# Design review: a minibinder against an Imm33-like domain-containing protein

The target is an Imm33-like domain-containing protein from Flavobacteriaceae.

Target sequence: MKENIESQKSICKKYNSEFKPLDGQLFVGIATDLEIEPINGLRHPAHGTMNGWYIWSGEWSDSDDFFKPICIEHLIEMQPEISKYLGLDIGFRFQIDSKGYEDVWFDEKITRLE

Starting binder: PEEMFKEIRELKVIAKKNMDNAKGFIAKFILQVLYSMVKGWEKSSEKERKQIEQLLKEQREILDKMQ

A model of the two together, with the target as the first chain:
Amino acid sequence: MKENIESQKSICKKYNSEFKPLDGQLFVGIATDLEIEPINGLRHPAHGTMNGWYIWSGEWSDSDDFFKPICIEHLIEMQPEISKYLGLDIGFRFQIDSKGYEDVWFDEKITRLE
Amino acid sequence: PEEMFKEIRELKVIAKKNMDNAKGFIAKFILQVLYSMVKGWEKSSEKERKQIEQLLKEQREILDKMQ
Repeated sequence: MKENIESQKSICKKYNSEFKPLDGQLFVGIATDLEIEPINGLRHPAHGTMNGWYIWSGEWSDSDDFFKPICIEHLIEMQPEISKYLGLDIGFRFQIDSKGYEDVWFDEKITRLE
Repeated sequence: PEEMFKEIRELKVIAKKNMDNAKGFIAKFILQVLYSMVKGWEKSSEKERKQIEQLLKEQREILDKMQ
């Protein structure tokens, strides 16, 4: 929707990120249960069928199947609040909760692939 | 699929040893998604199966260079 793109651009402006719209044909890695807070995201360069976003809540776990592929539309249906962060450039991470906590930062380590 | 699960778990060990490397850090996330994709192997299309195999091959190549 147009509102999703405008809010994405606003977040990018707020945190000095270039606006990098997602290719809707690629998948997001999502932890199954986003009911726990905070919700975390990071954007890695796209690879294969993955668009580079990984979203989880609470602590990352090393369980074998912690992440699952999901399309962008299903992710937004599950958690509309995160859609505004999905336009952040490669290398950006976020952490949010339902009480107004918002932390957005650039992590050089996930862009230094050379 | 049981051989693919075994390979994914072996690659996760390598990725965990190399978390200071950006490719090793991200590989653990990619391997977790791959594990979930392989769990759905029997319901996957031929195209999806080929995509799973290619992604796994690419992670193997990346991680083998770290040993």

All structures and effects on binding described here are computed from a model's assessment of the interface, and none is measured.

## Candidate 1

Editing the binder's Phe25 to Tyr and Ile30 to His leaves predicted binding essentially unchanged. Both sit in helix 2. Phe25 rests against target Leu42 and Ile110, whereas the more polar tyrosine only grazes target Leu42 and Arg93. His30 meets target His47 more fully than isoleucine does, so a loss and a gain may cancel. The starting design remains the parent.

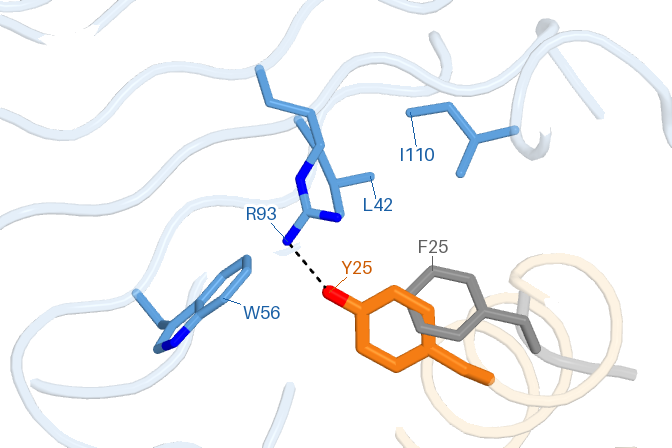
Phe25 to Tyr, with the old side chain in gray, the new one in orange, and target Leu42, Trp56, Arg93 and Ile110 in blue. Only one of the repeated predictions is pictured each time, with dashes for its possible hydrogen bonds; some don't hold up in repeat predictions, and the text doesn't count them.

## Candidate 2

With Gln32 to Lys and Tyr35 to Gly, predicted binding is greatly reduced. In the parent's helix 2, Gln32 hydrogen-bonds to target Trp60 and the backbone of Ser61 and Ser63, while Tyr35 lies against target Asp64 and Asp65. The candidate cannot be placed reliably. Lysine lacks glutamine's ability to both donate and accept hydrogen bonds, and glycine removes a ring and may loosen the helix, so either could be responsible.

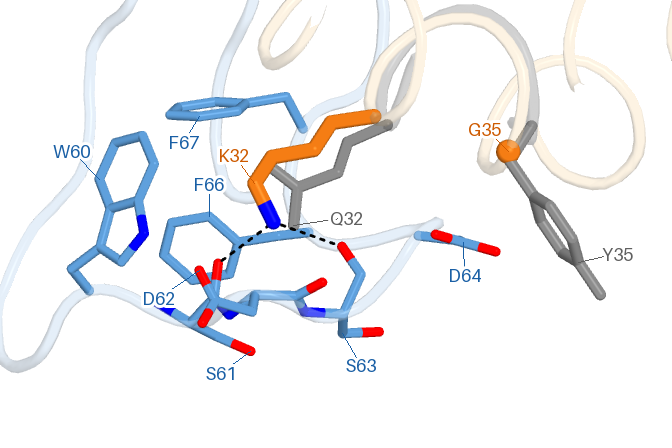
Gln32 to Lys and Tyr35 to Gly, with target Trp60, Ser61, Ser63, Asp64 and Phe67.

## Candidate 3

Lys16 to Glu and Leu55 to Met together improve predicted binding, and both are carried forward. In helix 3, Met55 keeps leucine's contact with target His47 and also reaches Gly48. In helix 1, Glu16 replaces a salt bridge to target Asp62 with a close pairing of negative charges. The flexible methionine plausibly outweighs that repulsion, although neither edit is tested alone.

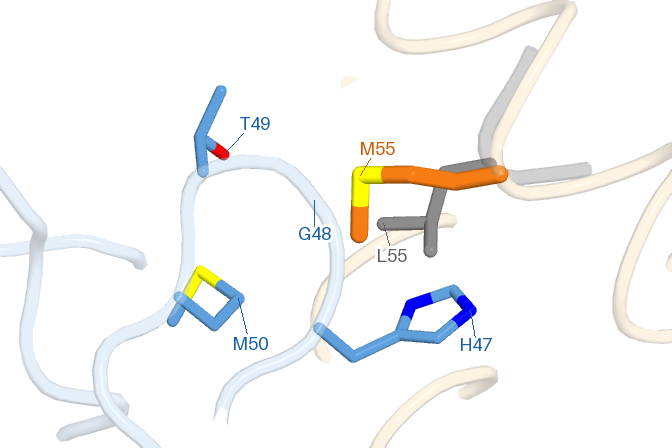
Leu55 to Met beside target His47, Gly48, Thr49 and Met50.

## Candidate 4

After Lys23 to Glu and Lys28 to Phe, both in helix 2, predicted binding is about the same and the parent stays. Lys23 touches target Leu113 and hydrogen-bonds to the backbone of Glu114, where the new glutamate instead meets a like charge. Phe28 keeps the contact with target Trp60 and adds Asp62, perhaps offsetting that cost.

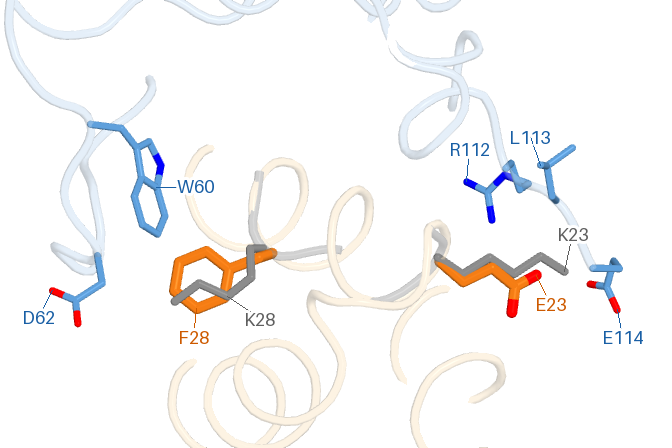
Lys23 to Glu and Lys28 to Phe, with target Trp60, Asp62, Leu113 and Glu114.

## Candidate 5

Changing Lys28 to His and Phe29 to Arg reduces predicted binding. Phe29, in helix 2, nestles among target Leu42, Tyr54, Trp56, Trp60 and Phe67. Arginine reaches target His44 but loses the leucine and both tryptophans, and binder Gln32 also loses its hold on Trp60. His28 still touches that tryptophan, so a charge in this largely aromatic pocket seems the likelier cause.

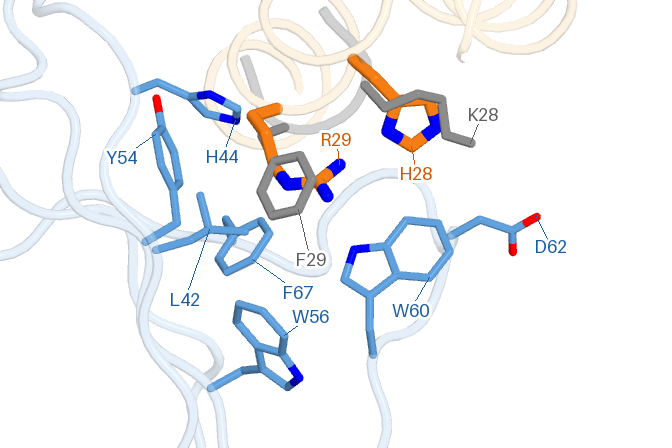
Phe29 to Arg and Lys28 to His among target Leu42, His44, Tyr54, Trp56, Trp60 and Phe67.

## Candidate 6

Val33 to Trp and Tyr35 to Arg sharply reduce predicted binding. The parent's Val33, in helix 2, fits against target Met50, Tyr54, Phe67, Lys68 and Pro69, a space probably too tight for tryptophan. Arginine might seem suited to target Asp64 and Asp65, but it gives up the ring that lies against them. No dependable bound arrangement emerges to distinguish these explanations.

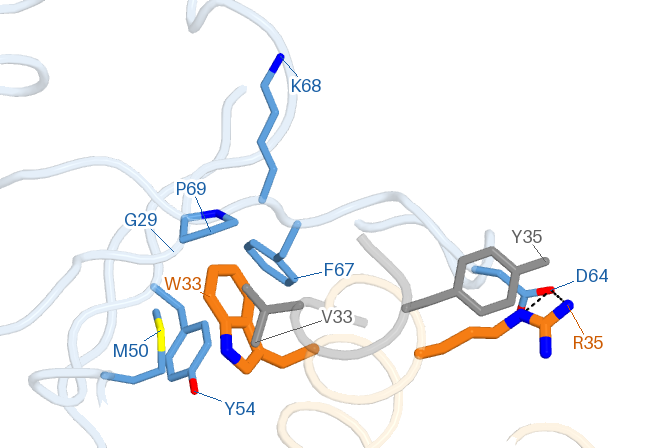
Val33 to Trp and Tyr35 to Arg, with target Met50, Tyr54, Asp64, Phe67 and Pro69.

## Candidate 7

This candidate carries Tyr35 to Lys and Glu58 to Gln, and predicted binding is greatly reduced. The edits remove the ring beside target Asp64 and Asp65 and neutralize a helix 3 residue that hydrogen-bonds to target His47. The new contacts are too uncertain to read. Alongside candidates 2 and 6, this suggests that positive charge cannot replace a ring at binder position 35.

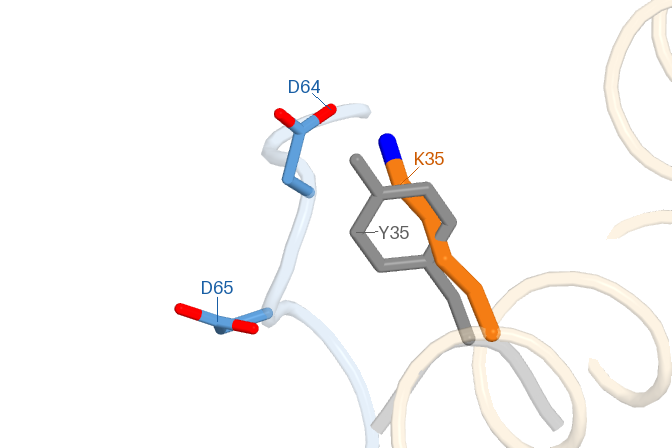
Tyr35 to Lys next to target Asp64 and Asp65.

## Candidate 8

Pairing Val33 to Ser with Gln59 to Phe reduces predicted binding. Of valine's neighbours on the target, the small, polar serine retains only Met50. In helix 3, Phe59 touches target His47 but cannot make the hydrogen bond that glutamine does. An underfilled hydrophobic site and a lost polar contact may both contribute.

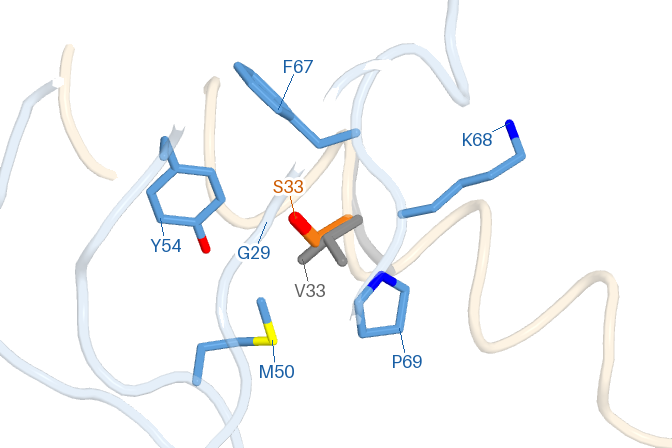
Val33 to Ser, with target Met50, Tyr54, Phe67, Lys68 and Pro69.

## Candidate 9

With Phe25 to Arg and Lys28 to Met, predicted binding is improved, and this candidate becomes the parent. Arg25 gives up target Leu42 and Ile110 but hydrogen-bonds to the backbone of Lys109. Met28 lies against target Trp60 as lysine does, without the charge, and binder Ile26 gains contact with target Pro45. The benefit could come from the hydrogen bond, a more hydrophobic partner for the tryptophan, or both.

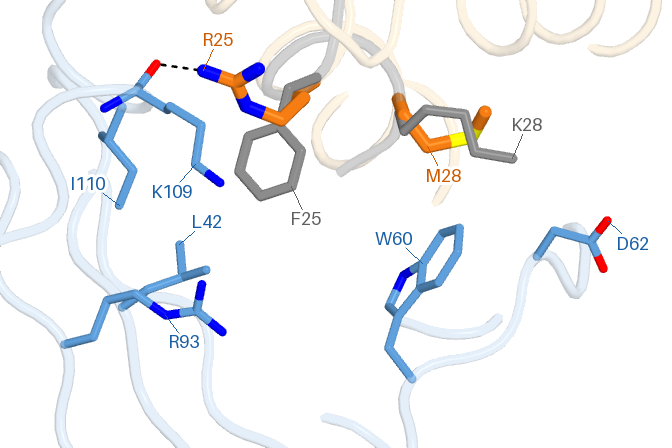
Phe25 to Arg and Lys28 to Met, with target Leu42, Trp60, Lys109 and Ile110.

## Candidate 10

Editing Lys12 to Glu and Ile30 to Arg greatly reduces predicted binding and leaves the binder's placement uncertain. Lys12, in helix 1, forms a salt bridge with target Asp64 and a hydrogen bond to the backbone of Asp62, so this acidic loop probably repels glutamate. Arginine may add to the cost by putting a long, charged side chain where Ile30 meets target His47.

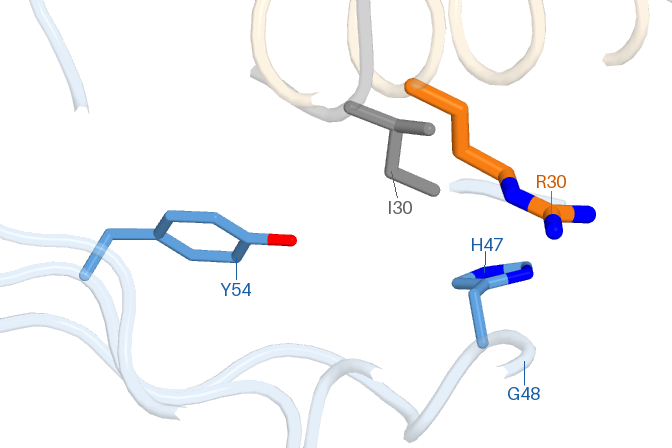
Ile30 to Arg near target His47, Gly48 and Tyr54.

## Candidate 11

The edits are Ile26 to Phe and Val33 to Trp, and predicted binding is sharply reduced. Both add bulk to helix 2, where Ile26 touches target His44 and Pro45 and Val33 sits among target Met50, Tyr54, Phe67 and Pro69. As in candidate 6, no credible complex is modelled, which points toward crowding by Trp33 without clearing Phe26.

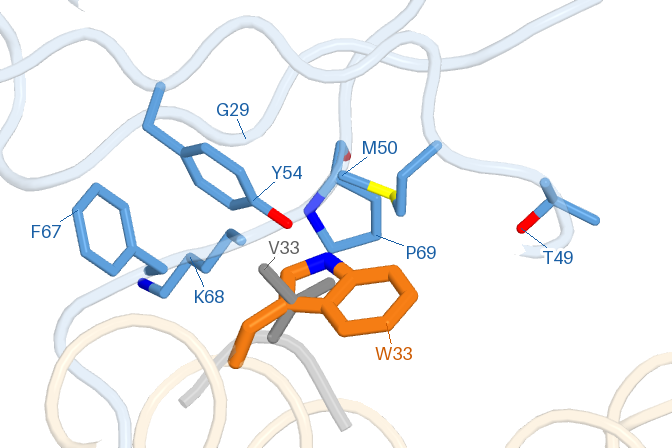
Val33 to Trp among target Met50, Tyr54, Phe67 and Pro69.

## Candidate 12

Glu16 to Lys and Glu58 to Asp improve predicted binding, and both pass into the parent. Lys16, the starting residue, restores the salt bridge to target Asp62 in place of a like-charge pairing. The shorter Asp58 keeps the hydrogen bond and packing with target His47. Charge matching is the more visible explanation, though the aspartate may also help.

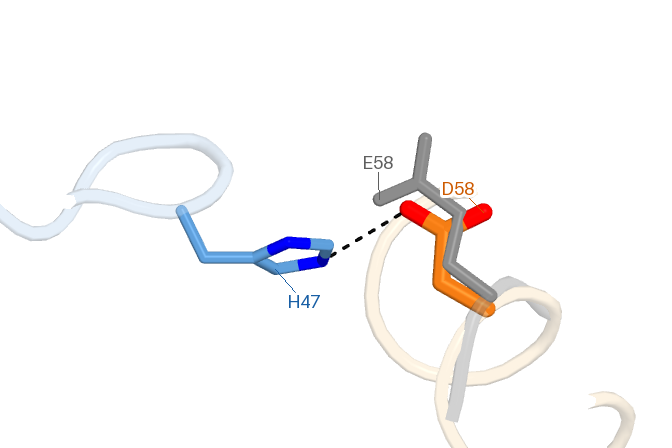
Glu58 to Asp beside target His47.

## Candidate 13

After Lys12 to Asn and Gln32 to Phe, predicted binding is greatly reduced, with no trustworthy bound geometry. Asparagine cannot form the salt bridge to target Asp64, and phenylalanine cannot reproduce the hydrogen bonds to target Trp60, Ser61 and Ser63. Taken with candidate 2, this suggests that binder position 32 needs its amide despite having aromatic neighbours.

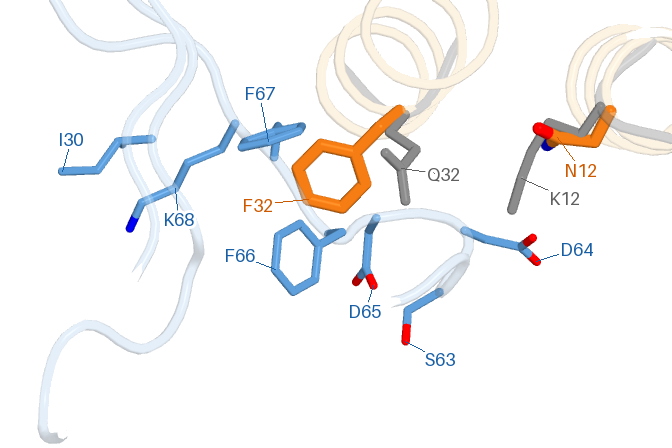
Gln32 to Phe and Lys12 to Asn, overlaid on the parent's pose, with target Ser63, Asp64, Phe66 and Phe67.

## Candidate 14

Lys12 to Met and Phe29 to Tyr leave predicted binding much as it is, and neither is kept. Tyr29 touches the same target residues as phenylalanine: Leu42, His44, Tyr54, Trp60 and Phe67. Met12 trades lysine's polar bonds for packing against target Asp64. That salt bridge therefore seems replaceable, which shifts suspicion in candidate 13 toward Phe32.

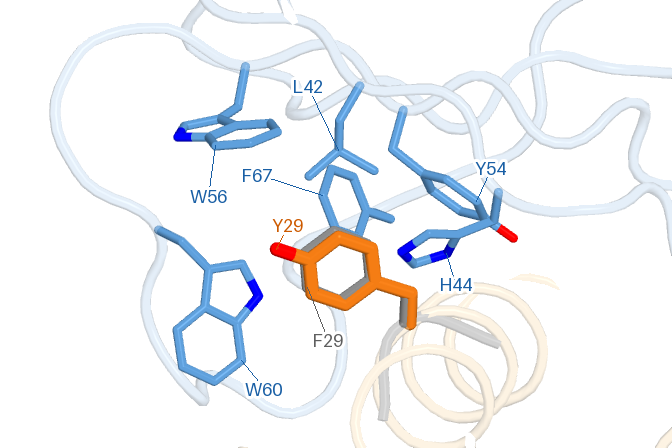
Phe29 to Tyr, with target Leu42, His44, Tyr54, Trp56, Trp60 and Phe67.

## Candidate 15

Combining Ile30 to Arg with Met37 to Leu reduces predicted binding. Arg30 still meets target His47, and Leu37, further along helix 2, still meets target Pro69, so the contacts do not explain the drop. Arg30 also appears in candidate 10, making it a suspect, but it is never isolated.

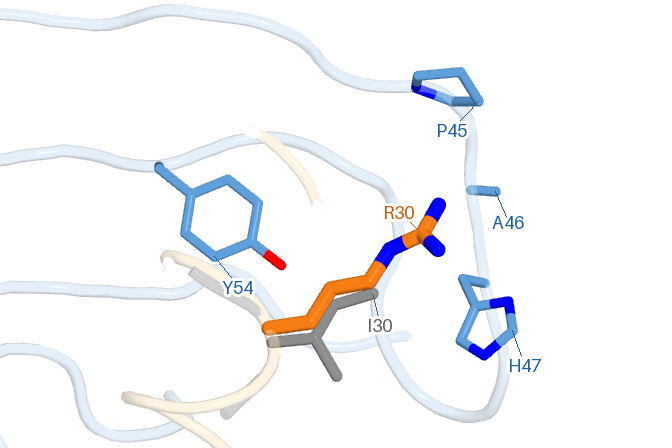
Ile30 to Arg beside target Pro45, Ala46, His47 and Tyr54.

## Candidate 16

With Arg25 to Phe and Ile26 to Gln, predicted binding is improved, and both edits are kept. The restored Phe25 exchanges a hydrogen bond for packing against target Leu42, His44, Lys109 and Ile110. Gln26 stays against target His44 and hydrogen-bonds to the backbone of Pro45. Nearby, binder Ala22 gains backbone hydrogen bonds with target Lys109 and Arg112, suggesting that this end of helix 2 is better seated.

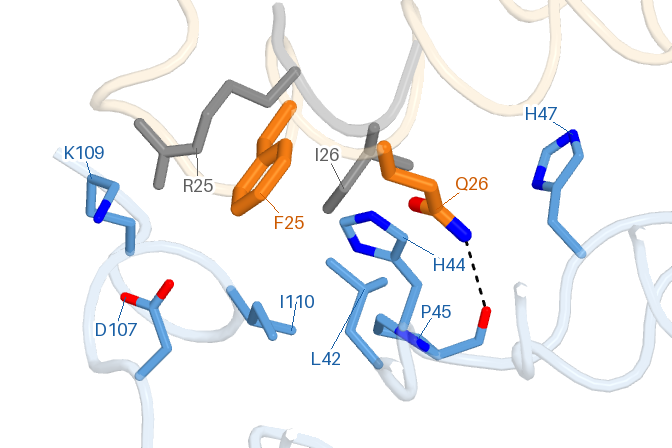
Arg25 to Phe and Ile26 to Gln, with target Leu42, His44, Pro45, Lys109 and Ile110.

## Candidate 17

Changing Phe29 to Ala and Tyr35 to Phe leaves predicted binding roughly unchanged, so the parent stands. Phe35 preserves the contacts with target Asp64 and Asp65, implying that the hydroxyl is dispensable. Ala29 retains only Tyr54 of the target's aromatic pocket. Binder Arg9 gains a salt bridge to target Asp64, but the contacts do not readily explain why so much lost packing is tolerated.

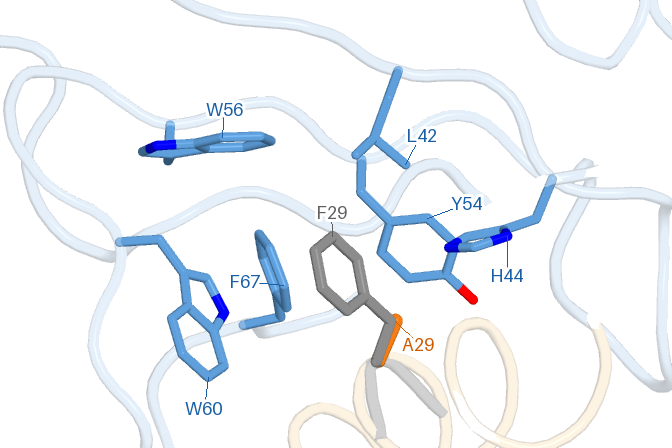
Phe29 to Ala among target Leu42, His44, Tyr54, Trp56, Trp60 and Phe67.

## Candidate 18

Ile30 to Asn and Val33 to Ile reduce predicted binding. Asn30 swaps packing against target His47 for a hydrogen bond to Tyr54. Ile33 loses target Tyr54 and gains Lys68, while binder Gln32 loses contact with target Phe66. Slight extra bulk may shift the helix, or the new hydrogen bond may not repay the lost hydrophobic contact.

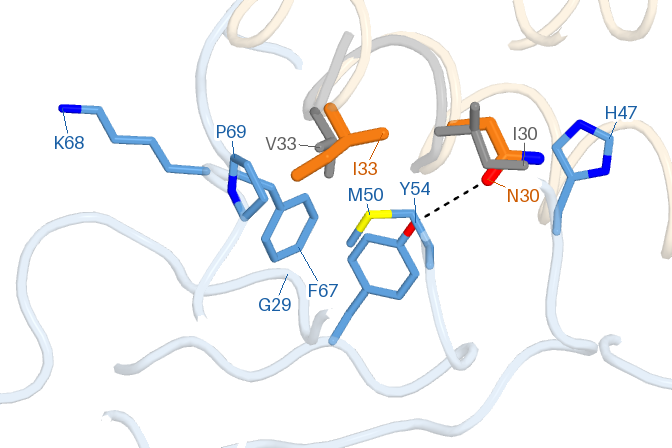
Val33 to Ile and Ile30 to Asn, with target His47, Met50, Tyr54, Phe67 and Lys68.

## Candidate 19

After Ser36 to Tyr and Gln51 to Ala, predicted binding is essentially unchanged, and the parent is retained. In helix 2, Tyr36 loses serine's hydrogen bond to the backbone of target Phe67 but extends its packing from Lys68 to Pro69. In helix 3, Ala51 only brushes target Thr49, which glutamine rests against. The ring's added surface may balance these losses.

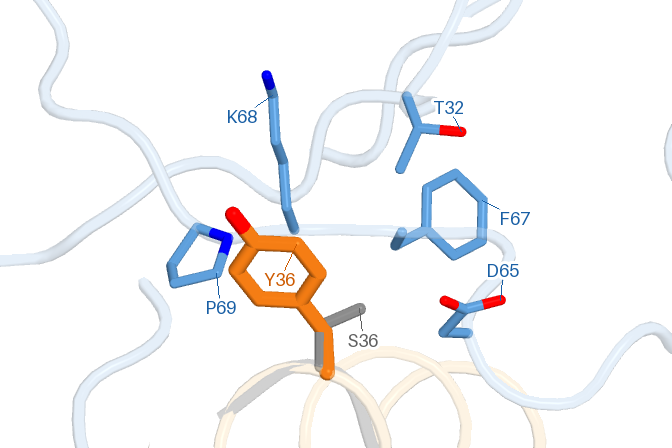
Ser36 to Tyr near target Asp65, Phe67, Lys68 and Pro69.

## The best design and what the target favors

Candidate 16 ranks highest, with predicted binding greatly improved over the start. Its net edits are Ile26 to Gln, Lys28 to Met, Leu55 to Met and Glu58 to Asp.

Final binder: PEEMFKEIRELKVIAKKNMDNAKGFQAMFILQVLYSMVKGWEKSSEKERKQIEQMLKDQREILDKMQ

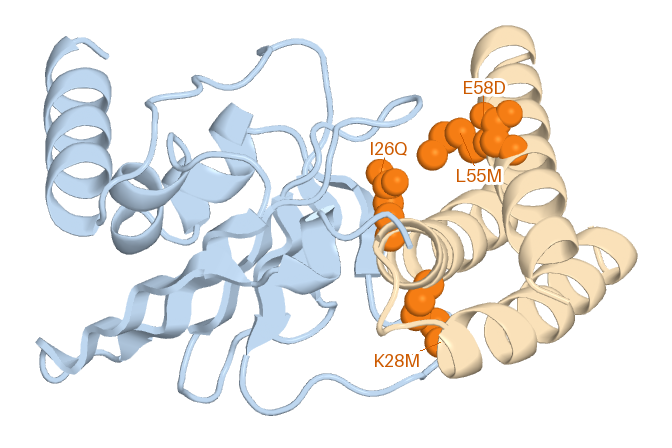
The final complex, with the target in pale blue, the binder in pale orange and the side chains that differ from the start as orange spheres.

Because the edits come in pairs, preferences at single positions are inferences. The predictions favor an interface carried by binder helix 2, with the Gln32 amide bonding to the target's Trp60 loop, a compact, hydrophobic Val33, and an aromatic ring at position 35. Around these they favor hydrophobic Phe25, Met28 and Ile30, and a hydrogen-bonding Gln26. Phe29 fills the aromatic pocket, although tyrosine and alanine are tolerated. On the flanks, they favor Lys12 and Lys16 facing target Asp62 and Asp64, Met55 against target Gly48 and Thr49, and polar partners for target His47 at binder positions 58 and 59.

The predictions argue against replacing the binder's Gln32, enlarging Val33 or making it polar, and removing the ring at position 35. They also disfavor arginine at position 29, arginine or asparagine at position 30, and probably negative charge facing the target's acidic loop.